The target, a bacterial fructose-bisphosphate aldolase (the stretch shown may be one domain of it): MSQYFPQTDNPVGSNVLLIDTHASVSALLACAEQRIQAAKNLLRCLALMSARSHDPHDLSAVCEASSLLLQQGCDVLQVLVLQDA
The starting design, a 75-residue minibinder: SEIVRIIRLLKEAWNDQRKLQERVIKEEDDDDDDDDDDDDDDDDEDDIEDAIHADVDEFIATADDILRLLRELAA

The predicted pose of the binder on its target:
Amino acid sequence: MSQYFPQTDNPVGSNVLLIDTHASVSALLACAEQRIQAAKNLLRCLALMSARSHDPHDLSAVCEASSLLLQQGCDVLQVLVLQDA
Amino acid sequence: SEIVRIIRLLKEAWNDQRKLQERVIKEEDDDDDDDDDDDDDDDDEDDIEDAIHADVDEFIATADDILRLLRELAA
């Protein structure tokens, strides 16, 4: 069983960002919670930005950052699925 | 398991956010008539803002469900 699980957002052919598959359940859960909470906070900020500015590049940048956080959260939770198997 | 259910909700939130991002970019890019029929187009920007806020509200509701389930699992 691999000791590390590569995150989805790595460059093609690279395993730069890795998740420790032997991390505790509580550490994995906290890591996932932190990412999802951050993504929620970013999209609330996006709603406030849209009321003051309509620059689509700024709104898209916030969405991209949130997408990375959600992908990391999903990858962390996938490790929990592998541990439960 | 509850974790698989949480992952499914997370992918739903992902999809909601991608729809929002496409809405922001596509509605500005797909407008190829640049005021030839200039009637009362200020409503277009209000409609986009309302759609953004609705998408954000839907995402936040899904994110809150995910966070609640994660916190129950950690307890």

Aldolase is best known for the reversible splitting of fructose 1,6-bisphosphate in glycolysis. The surface used here is built almost entirely from target helices. Its middle is nonpolar, lined by target residues such as Leu29, Ala32, Ile36, Leu43, Ala47, Leu59, Cys63, Leu70 and Leu77. Polar and charged target residues are mixed in around them: Glu33, Gln37, Lys40, Arg44, Ser60, Glu64 and Ser67.

The binder lays two helices against this surface, joined by a long acidic loop. Helix 1 presents Ile3, Ile6, Ile7, Leu10, Trp14, Gln17, Leu20 and Val24. Helix 2 presents His53, Val56, Phe59, Ile60, Leu67, Leu70 and Leu73, with Asp64 paired to the target's Lys40 and Arg71 paired to the target's Glu33. Both the structures and the effects on binding described here are a structure prediction model's plausible estimates; none of it has been measured.

Each mutant below is compared with the parent, meaning the best design so far. Try to guess each answer before reading it.

What happens when a mutant makes the swap Phe59 to Val, in the middle of helix 2?

Result: The swap is expected to reduce affinity, so the parent stays as it is. Phe59 lies against the target's Ala39, Leu43 and Leu70, while Val59 keeps only Leu43. Binder residues Ile3, Trp14 and Gln17 each lose a contact too. Valine is probably too small to cover the nonpolar patch that the aromatic ring fills.

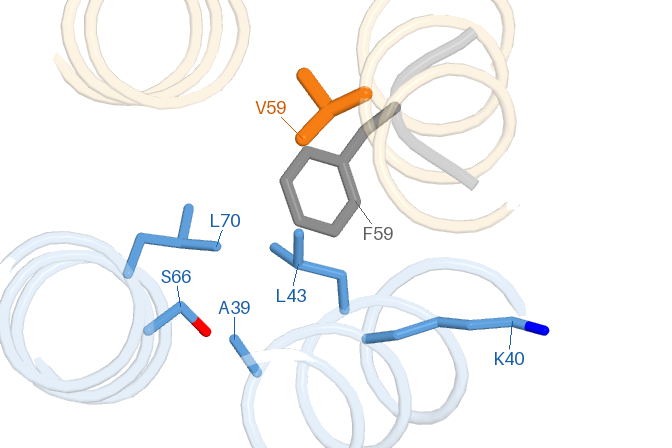
Close-up of Phe59 to Val, with the old side chain gray, the new one orange and the target's Ala39, Lys40, Leu43, Ser66 and Leu70 blue. Throughout, dashed lines are the polar contacts of just the one model drawn; the description keeps to bonds found in a majority of the models.

Ile25 sits near the end of helix 1, at the edge of the interface. What does the swap Ile25 to Asn do?

Result: Predicted affinity is about unchanged, and the parent is kept. Ile25 only grazes the target's Ser60, whereas Asn25 forms a hydrogen bond with it. Meanwhile Gln17 loses its contact with the target's Cys63, and Val24 loses Pro56. The polar gain may simply be offset by these small losses.

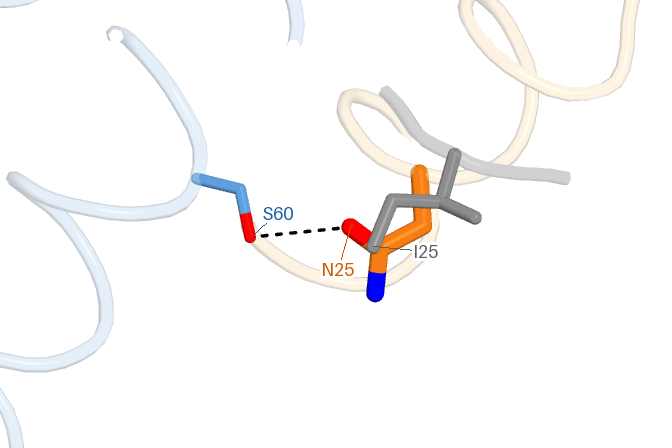
Close-up of Ile25 to Asn, with the target's Ser60.

Arg71 lies near the far end of helix 2. How does a mutant with Arg71 to Phe compare with the parent?

Result: It is expected to reduce affinity, and the swap is dropped. Arg71 makes a salt bridge with the target's Glu33 and a hydrogen bond with its Gln37; Phe71 settles against nothing on the target. The likely reason is charge: a phenylalanine cannot answer the negative Glu33.

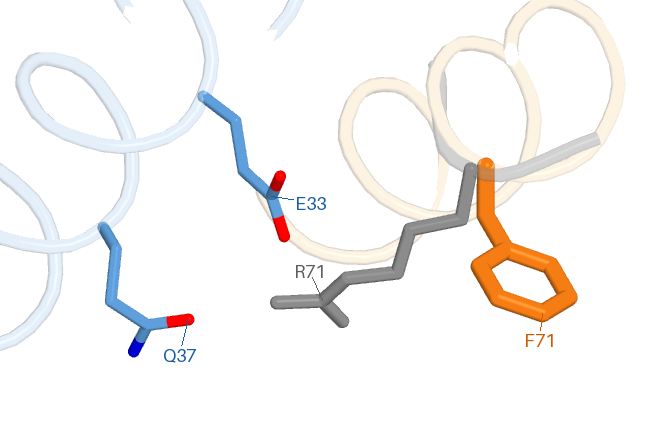
Close-up of Arg71 to Phe, with the target's Glu33 and Gln37.

At the start of helix 2, just after the acidic loop, what does the swap Glu45 to Leu do?

Result: This swap is expected to enhance affinity, and the mutant becomes the new parent, carrying Leu45 forward. The contacts offer little explanation. Glu45 grazes the target's His54, Leu45 grazes its Arg52, and the one gain is distant, where Leu10 now touches the target's Gly73. The cause is left open.

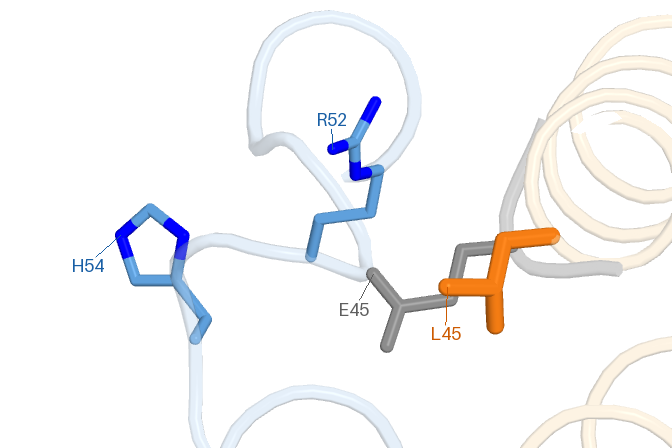
Close-up of Glu45 to Leu, with the target's Arg52 and His54.

Now three swaps arrive together: Trp14 to Tyr and Leu20 to Val, both on the target-facing side of helix 1, and Asp42 to Glu in the loop. Does the trio help or hurt?

Result: Together they are expected to enhance affinity, and all three pass into the new parent. Tyr14 still lies against the target's Ser67 and Leu70, though the hydrogen bond that Trp14 made to Ser67 is gone. Val20 keeps Leu43 and exchanges Cys63 for Leu46. Residue 42 is clear of the target both before and after. Tyrosine and valine both keep this stretch largely nonpolar, which may be why the smaller side chains are accepted, but no single swap can be credited.

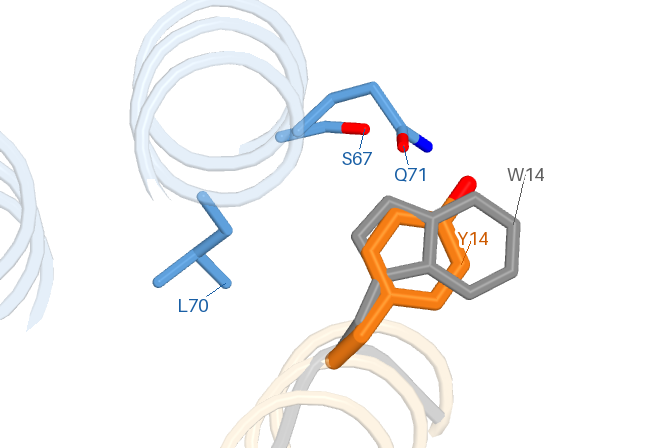
Close-up of Trp14 to Tyr, with the target's Ser67, Leu70 and Gln71.

What if a mutant combines Ile3 to Phe, Val4 to Asp and Gln17 to Lys, all on helix 1?

Result: The set is expected to reduce affinity greatly, and the parent stands. In the parent, Ile3 rests on the target's Leu77, Leu80 and Val81, Val4 grazes Val81, and Gln17 touches Leu43, Ser67 and Leu70 while hydrogen-bonding to the backbone of Cys63. For the mutant, the model cannot place the binder reliably, so there are no new contacts to read. Two new charges beside a largely nonpolar surface are a plausible cause, though the three swaps are not separated.

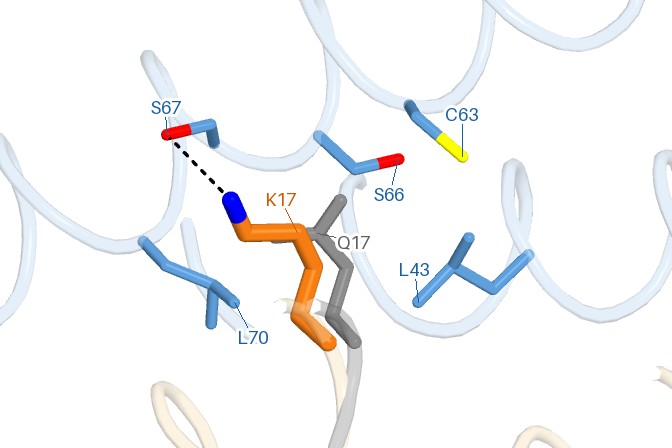
Close-up of Gln17 to Lys, with the target's Leu43, Cys63, Ser66, Ser67 and Leu70.

Glu28 is the last residue before the acidic loop. What does Glu28 to Gln change?

Result: Affinity is expected to stay about the same, and the parent is retained. Glu28 lies against the target's Pro56. Gln28 does too, and adds a contact and a hydrogen bond with the target's His57. One extra polar contact at the rim seems to be worth little here.

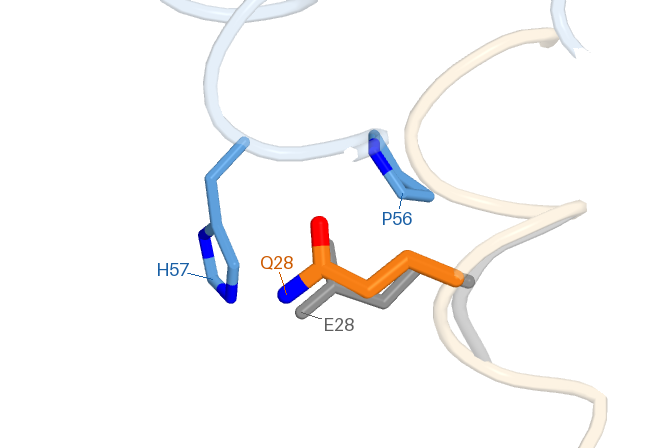
Close-up of Glu28 to Gln, with the target's Pro56 and His57.

Val24 sits one turn earlier on helix 1, facing the target. Is a longer nonpolar side chain, Val24 to Leu, any better?

Result: No clear difference is predicted, so the parent keeps Val24. The valine touches the target's Pro56, Leu59 and Ser60; the leucine holds on to Leu59 alone. Since both side chains are nonpolar, keeping the leucine contact may be enough to hold the balance.

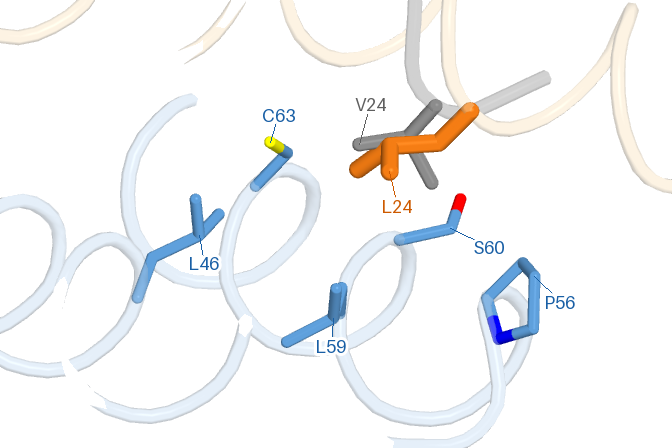
Close-up of Val24 to Leu, with the target's Leu46, Pro56, Leu59, Ser60 and Cys63.

What about Glu27 to Gln, next door to residue 28?

Result: This mutant is expected to bind about as well as the parent, which is left alone. Glu27 makes only a passing contact with the target's Ala51, and Gln27 an equally slight one with Pro56. Removing a charge probably matters little where the side chain hardly meets the target.

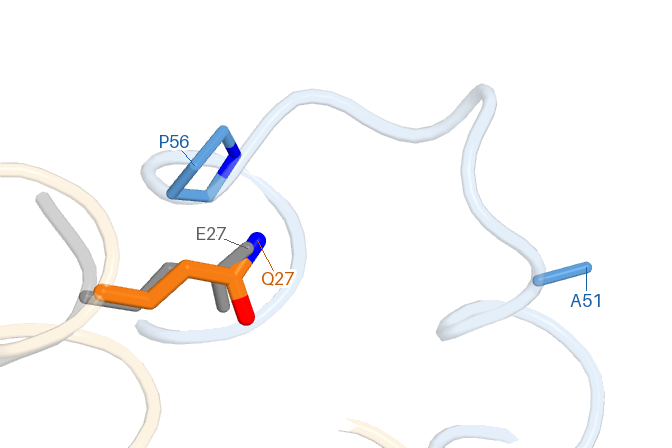
Close-up of Glu27 to Gln, with the target's Ala51 and Pro56.

Another helix 1 trio follows: Leu10 to Val, Gln21 to Glu and Val24 to Ala. Where does it land?

Result: Predicted affinity hardly moves, and none of the three is adopted. Val10 keeps all of Leu10's neighbors on the target: Ile36, Leu70 and Cys74. Ala24 retains Leu59 but gives up Pro56 and Ser60. Gln21 hydrogen-bonds to the target's Glu64, while Glu21 places a like charge near it, which should be unfavorable. Ile6 and Gln17 each lose a contact as well, so the contacts do not explain why the overall result holds steady.

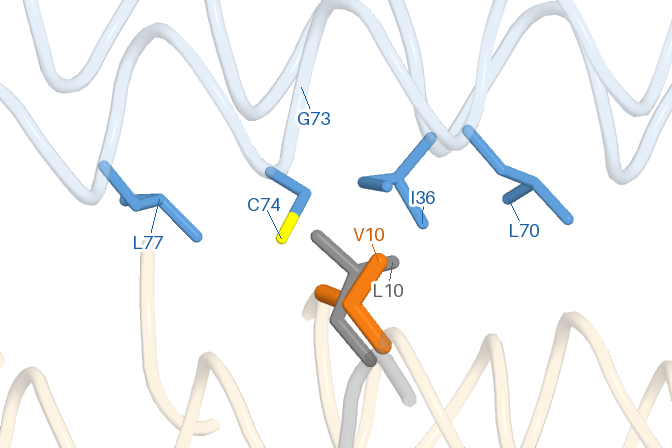
Close-up of Leu10 to Val, with the target's Ile36, Leu70, Gly73, Cys74 and Leu77.

On helix 2, what follows from combining Ile52 to Tyr, Leu70 to Phe and Leu73 to Val?

Result: A large reduction in affinity is expected, and the parent survives. Yet the new side chains look well placed. Tyr52 touches the target's Leu46 and Ala51 and hydrogen-bonds to the backbone of Leu46, Phe70 reaches more target residues than Leu70 did, and Val73 keeps Leu29. The losses fall on helix 1, where Tyr14 leaves the target's Leu70, and Gln17 and Val20 leave its Leu43. Perhaps the bulkier side chains disturb the fit of the helices, but the contacts do not settle it.

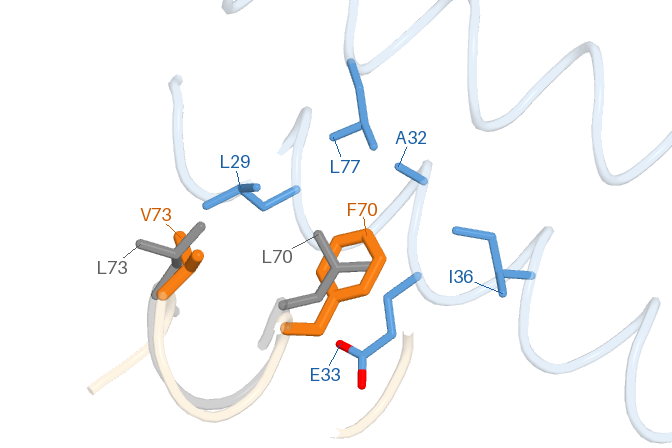
Close-up of Leu70 to Phe and Leu73 to Val, with the target's Leu29, Ala32, Glu33, Ile36 and Leu77.

How much does one carbon matter? A mutant shortens two acids, Glu28 to Asp at the end of helix 1 and Glu49 to Asp near the start of helix 2.

Result: Very little, it seems: affinity is expected to be about the same, and the parent does not change. Asp28 still rests on the target's Pro56. Glu49 has a salt bridge with the target's Arg52, which Asp49 replaces with a hydrogen bond to Ser50. Gln21 also loses its hydrogen bond to Glu64. Keeping the negative charge at both positions may help explain the tolerance.

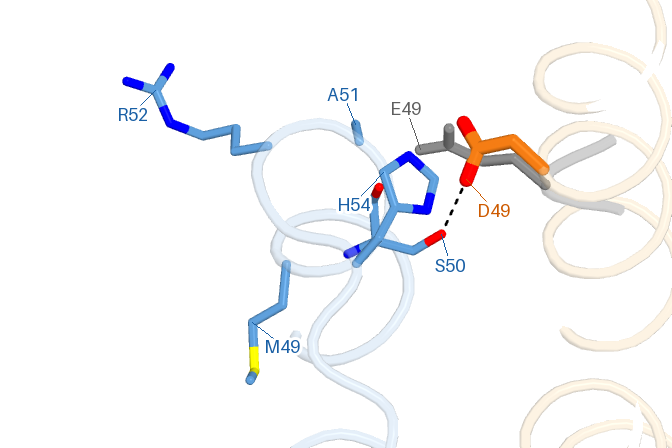
Close-up of Glu49 to Asp, with the target's Met49, Ser50, Ala51, Arg52 and His54.

Next come Ile25 to Val on helix 1, and Asp46 to Glu and Leu73 to Met at opposite ends of helix 2. What is the combined effect?

Result: Affinity is again expected to be roughly level with the parent, which carries on. Val25 loses a faint touch on the target's Ser60. Asp46 gives up a salt bridge with Arg52, since Glu46 reaches no target residue. Met73 stays against Leu29, as a nonpolar side chain of similar size plausibly can.

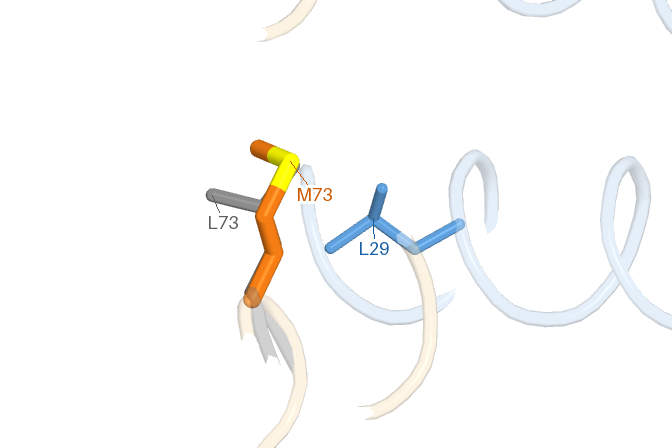
Close-up of Leu73 to Met, with the target's Leu29.

Residue 20, now valine, faces the target from the middle of helix 1. Can it shrink further, Val20 to Ala?

Result: This swap is expected to reduce affinity, so Val20 remains in the parent. Valine touches the target's Leu43 and Leu46; alanine holds neither, and Ile6 also loses Leu77. Alanine is probably too small to fill the space against these leucines.

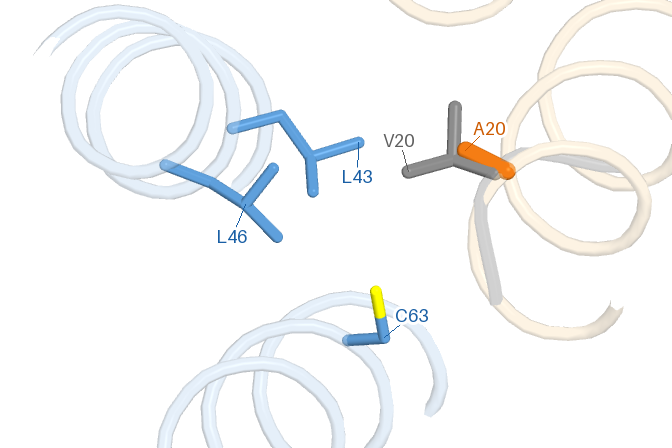
Close-up of Val20 to Ala, with the target's Leu43, Leu46 and Cys63.

What does a helix 2 trio of Glu49 to Tyr, Leu70 to Ser and Leu73 to Tyr do?

Result: It is expected to reduce affinity by a wide margin, and the parent is kept. Before the swaps, Glu49 pairs with the target's Arg52, Leu70 lies among Ala32, Glu33 and Leu77, and Leu73 rests on Leu29. Afterward the model gives no dependable placement for the binder. A polar serine in place of Leu70 is a reasonable suspect, but the trio is never separated.

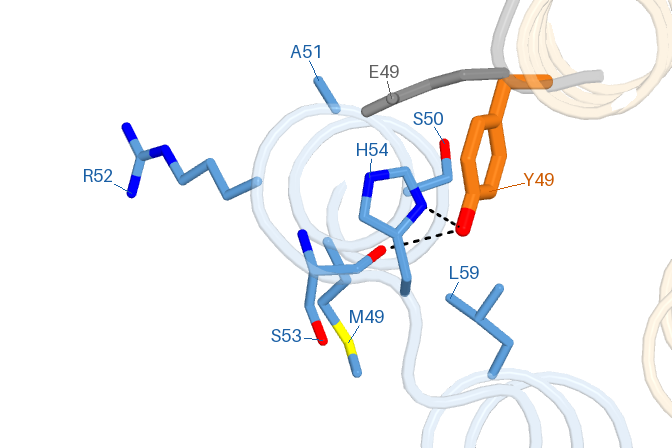
Close-up of Glu49 to Tyr, with the target's Met49, Ser50, Ala51, Arg52, Ser53, His54 and Leu59.

Consider Lys11 to Arg and Val24 to Ile on helix 1, joined by Asp64 to Phe on helix 2. How does this mutant do?

Result: It is expected to reduce affinity severely, and the parent holds. Lys11 only brushes the target's Cys74, Val24 touches Pro56, Leu59 and Ser60, and Asp64 forms a salt bridge with Lys40. Once more the mutant's binding position cannot be trusted. Losing the negative charge opposite Lys40 may contribute, though the blame cannot be assigned from this mutant alone.

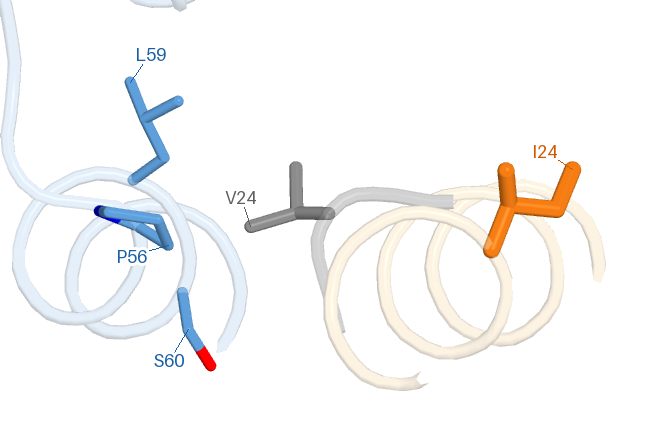
Close-up of Val24 to Ile, with the variant laid onto the earlier design's pose and the target's Pro56, Leu59 and Ser60.

What if Val24 to Ile is paired instead with Glu28 to Tyr, both near the end of helix 1?

Result: The pair is expected to enhance affinity, and both swaps enter the new parent. Ile24 keeps the target's Leu59 and gains Leu46, while leaving Pro56 and Ser60. Tyr28 still lies against Pro56. Elsewhere Ala63 loses its touch on Lys40. More nonpolar and aromatic surface at this end may suit the target's leucines and proline, but the two swaps are not tested apart.

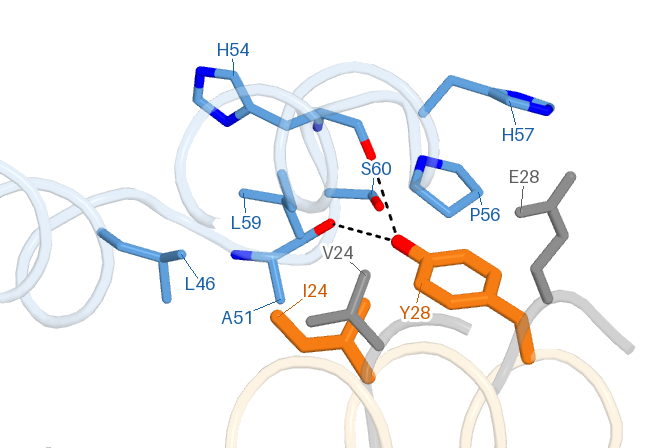
Close-up of Val24 to Ile and Glu28 to Tyr, with the target's Leu46, Ala51, His54, Pro56, His57, Leu59 and Ser60.

Finally, a mutant joins Gln17 to Ser on helix 1 with Asp57 to Arg and Leu73 to Ala on helix 2. Better or worse?

Result: Worse: the trio is expected to reduce affinity, and the parent is unchanged. Gln17 touches the target's Leu43 and Cys63 and hydrogen-bonds to the backbone of Cys63, while Ser17 makes only a hydrogen bond to Ser67. Residue 57 stays clear of the target throughout, and Ala73 hardly reaches Leu29. Leu10 and Lys11 gain contacts, but Ile6 loses one. Two shortened side chains probably leave the surface less well covered, with their shares unknown.

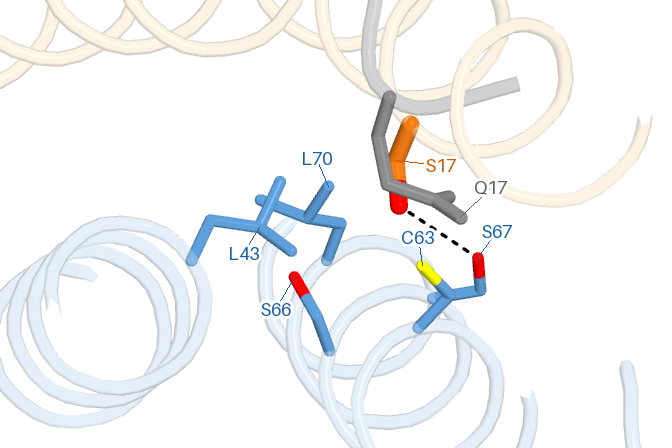
Close-up of Gln17 to Ser, with the target's Leu43, Cys63, Ser66, Ser67 and Leu70.

The best design is therefore the parent carrying Tyr14, Val20, Ile24, Tyr28, Glu42 and Leu45, and its affinity is expected to be far higher than that of the starting design: SEIVRIIRLLKEAYNDQRKVQERIIKEYDDDDDDDDDDDDDEDDLDDIEDAIHADVDEFIATADDILRLLRELAA

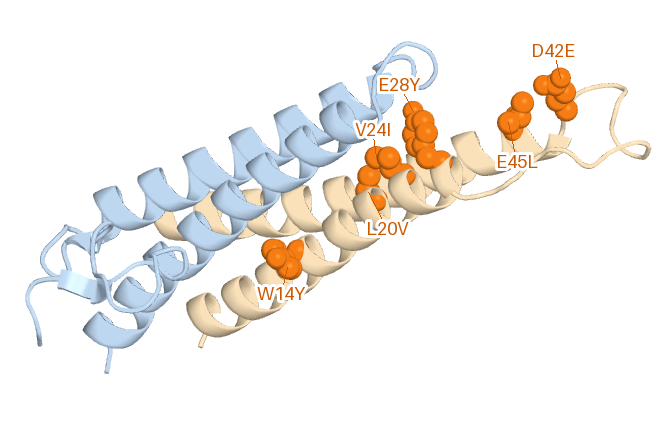
The whole final complex, with the target pale blue, the binder pale orange and the side chains that differ from the start shown as orange spheres.

What, then, do the predictions favor against this target? Above all, they favor nonpolar side chains of the right size along both helices. Position 59 favors phenylalanine over valine, against the target's Ala39, Leu43 and Leu70. Position 20 favors valine over alanine, against Leu43. Position 24 is more forgiving: leucine alone is neutral, and isoleucine appears in a winning pair as well as in a failing trio. Leucine is the safe choice at position 70, since phenylalanine and serine there both belong to trios that fail badly. At position 73, leucine stays and methionine looks tolerable, while valine, tyrosine and alanine appear only in losing combinations.

A few polar partners matter too. Arg71 opposite the target's Glu33 has the clearest support, because its loss is tested alone. Asp64 opposite Lys40 and Gln17 beside Cys63 look worth keeping, though each is replaced only alongside other swaps. Charge pairs at the rim count for less: the salt bridges to Arg52 from residues 46 and 49 can go without a predicted cost in the mutants that keep an acid there.

Tyrosine at positions 14 and 28 comes with predicted gains, but always in company, and position 28 also accepts glutamine or aspartate. Leu45 helps by itself for reasons the contacts do not show. The changes to avoid are shrinking a side chain that covers the leucines, dropping the charge opposite Glu33 and, more tentatively, placing new charges against the nonpolar middle or adding bulk to helix 2 where the fit is already close.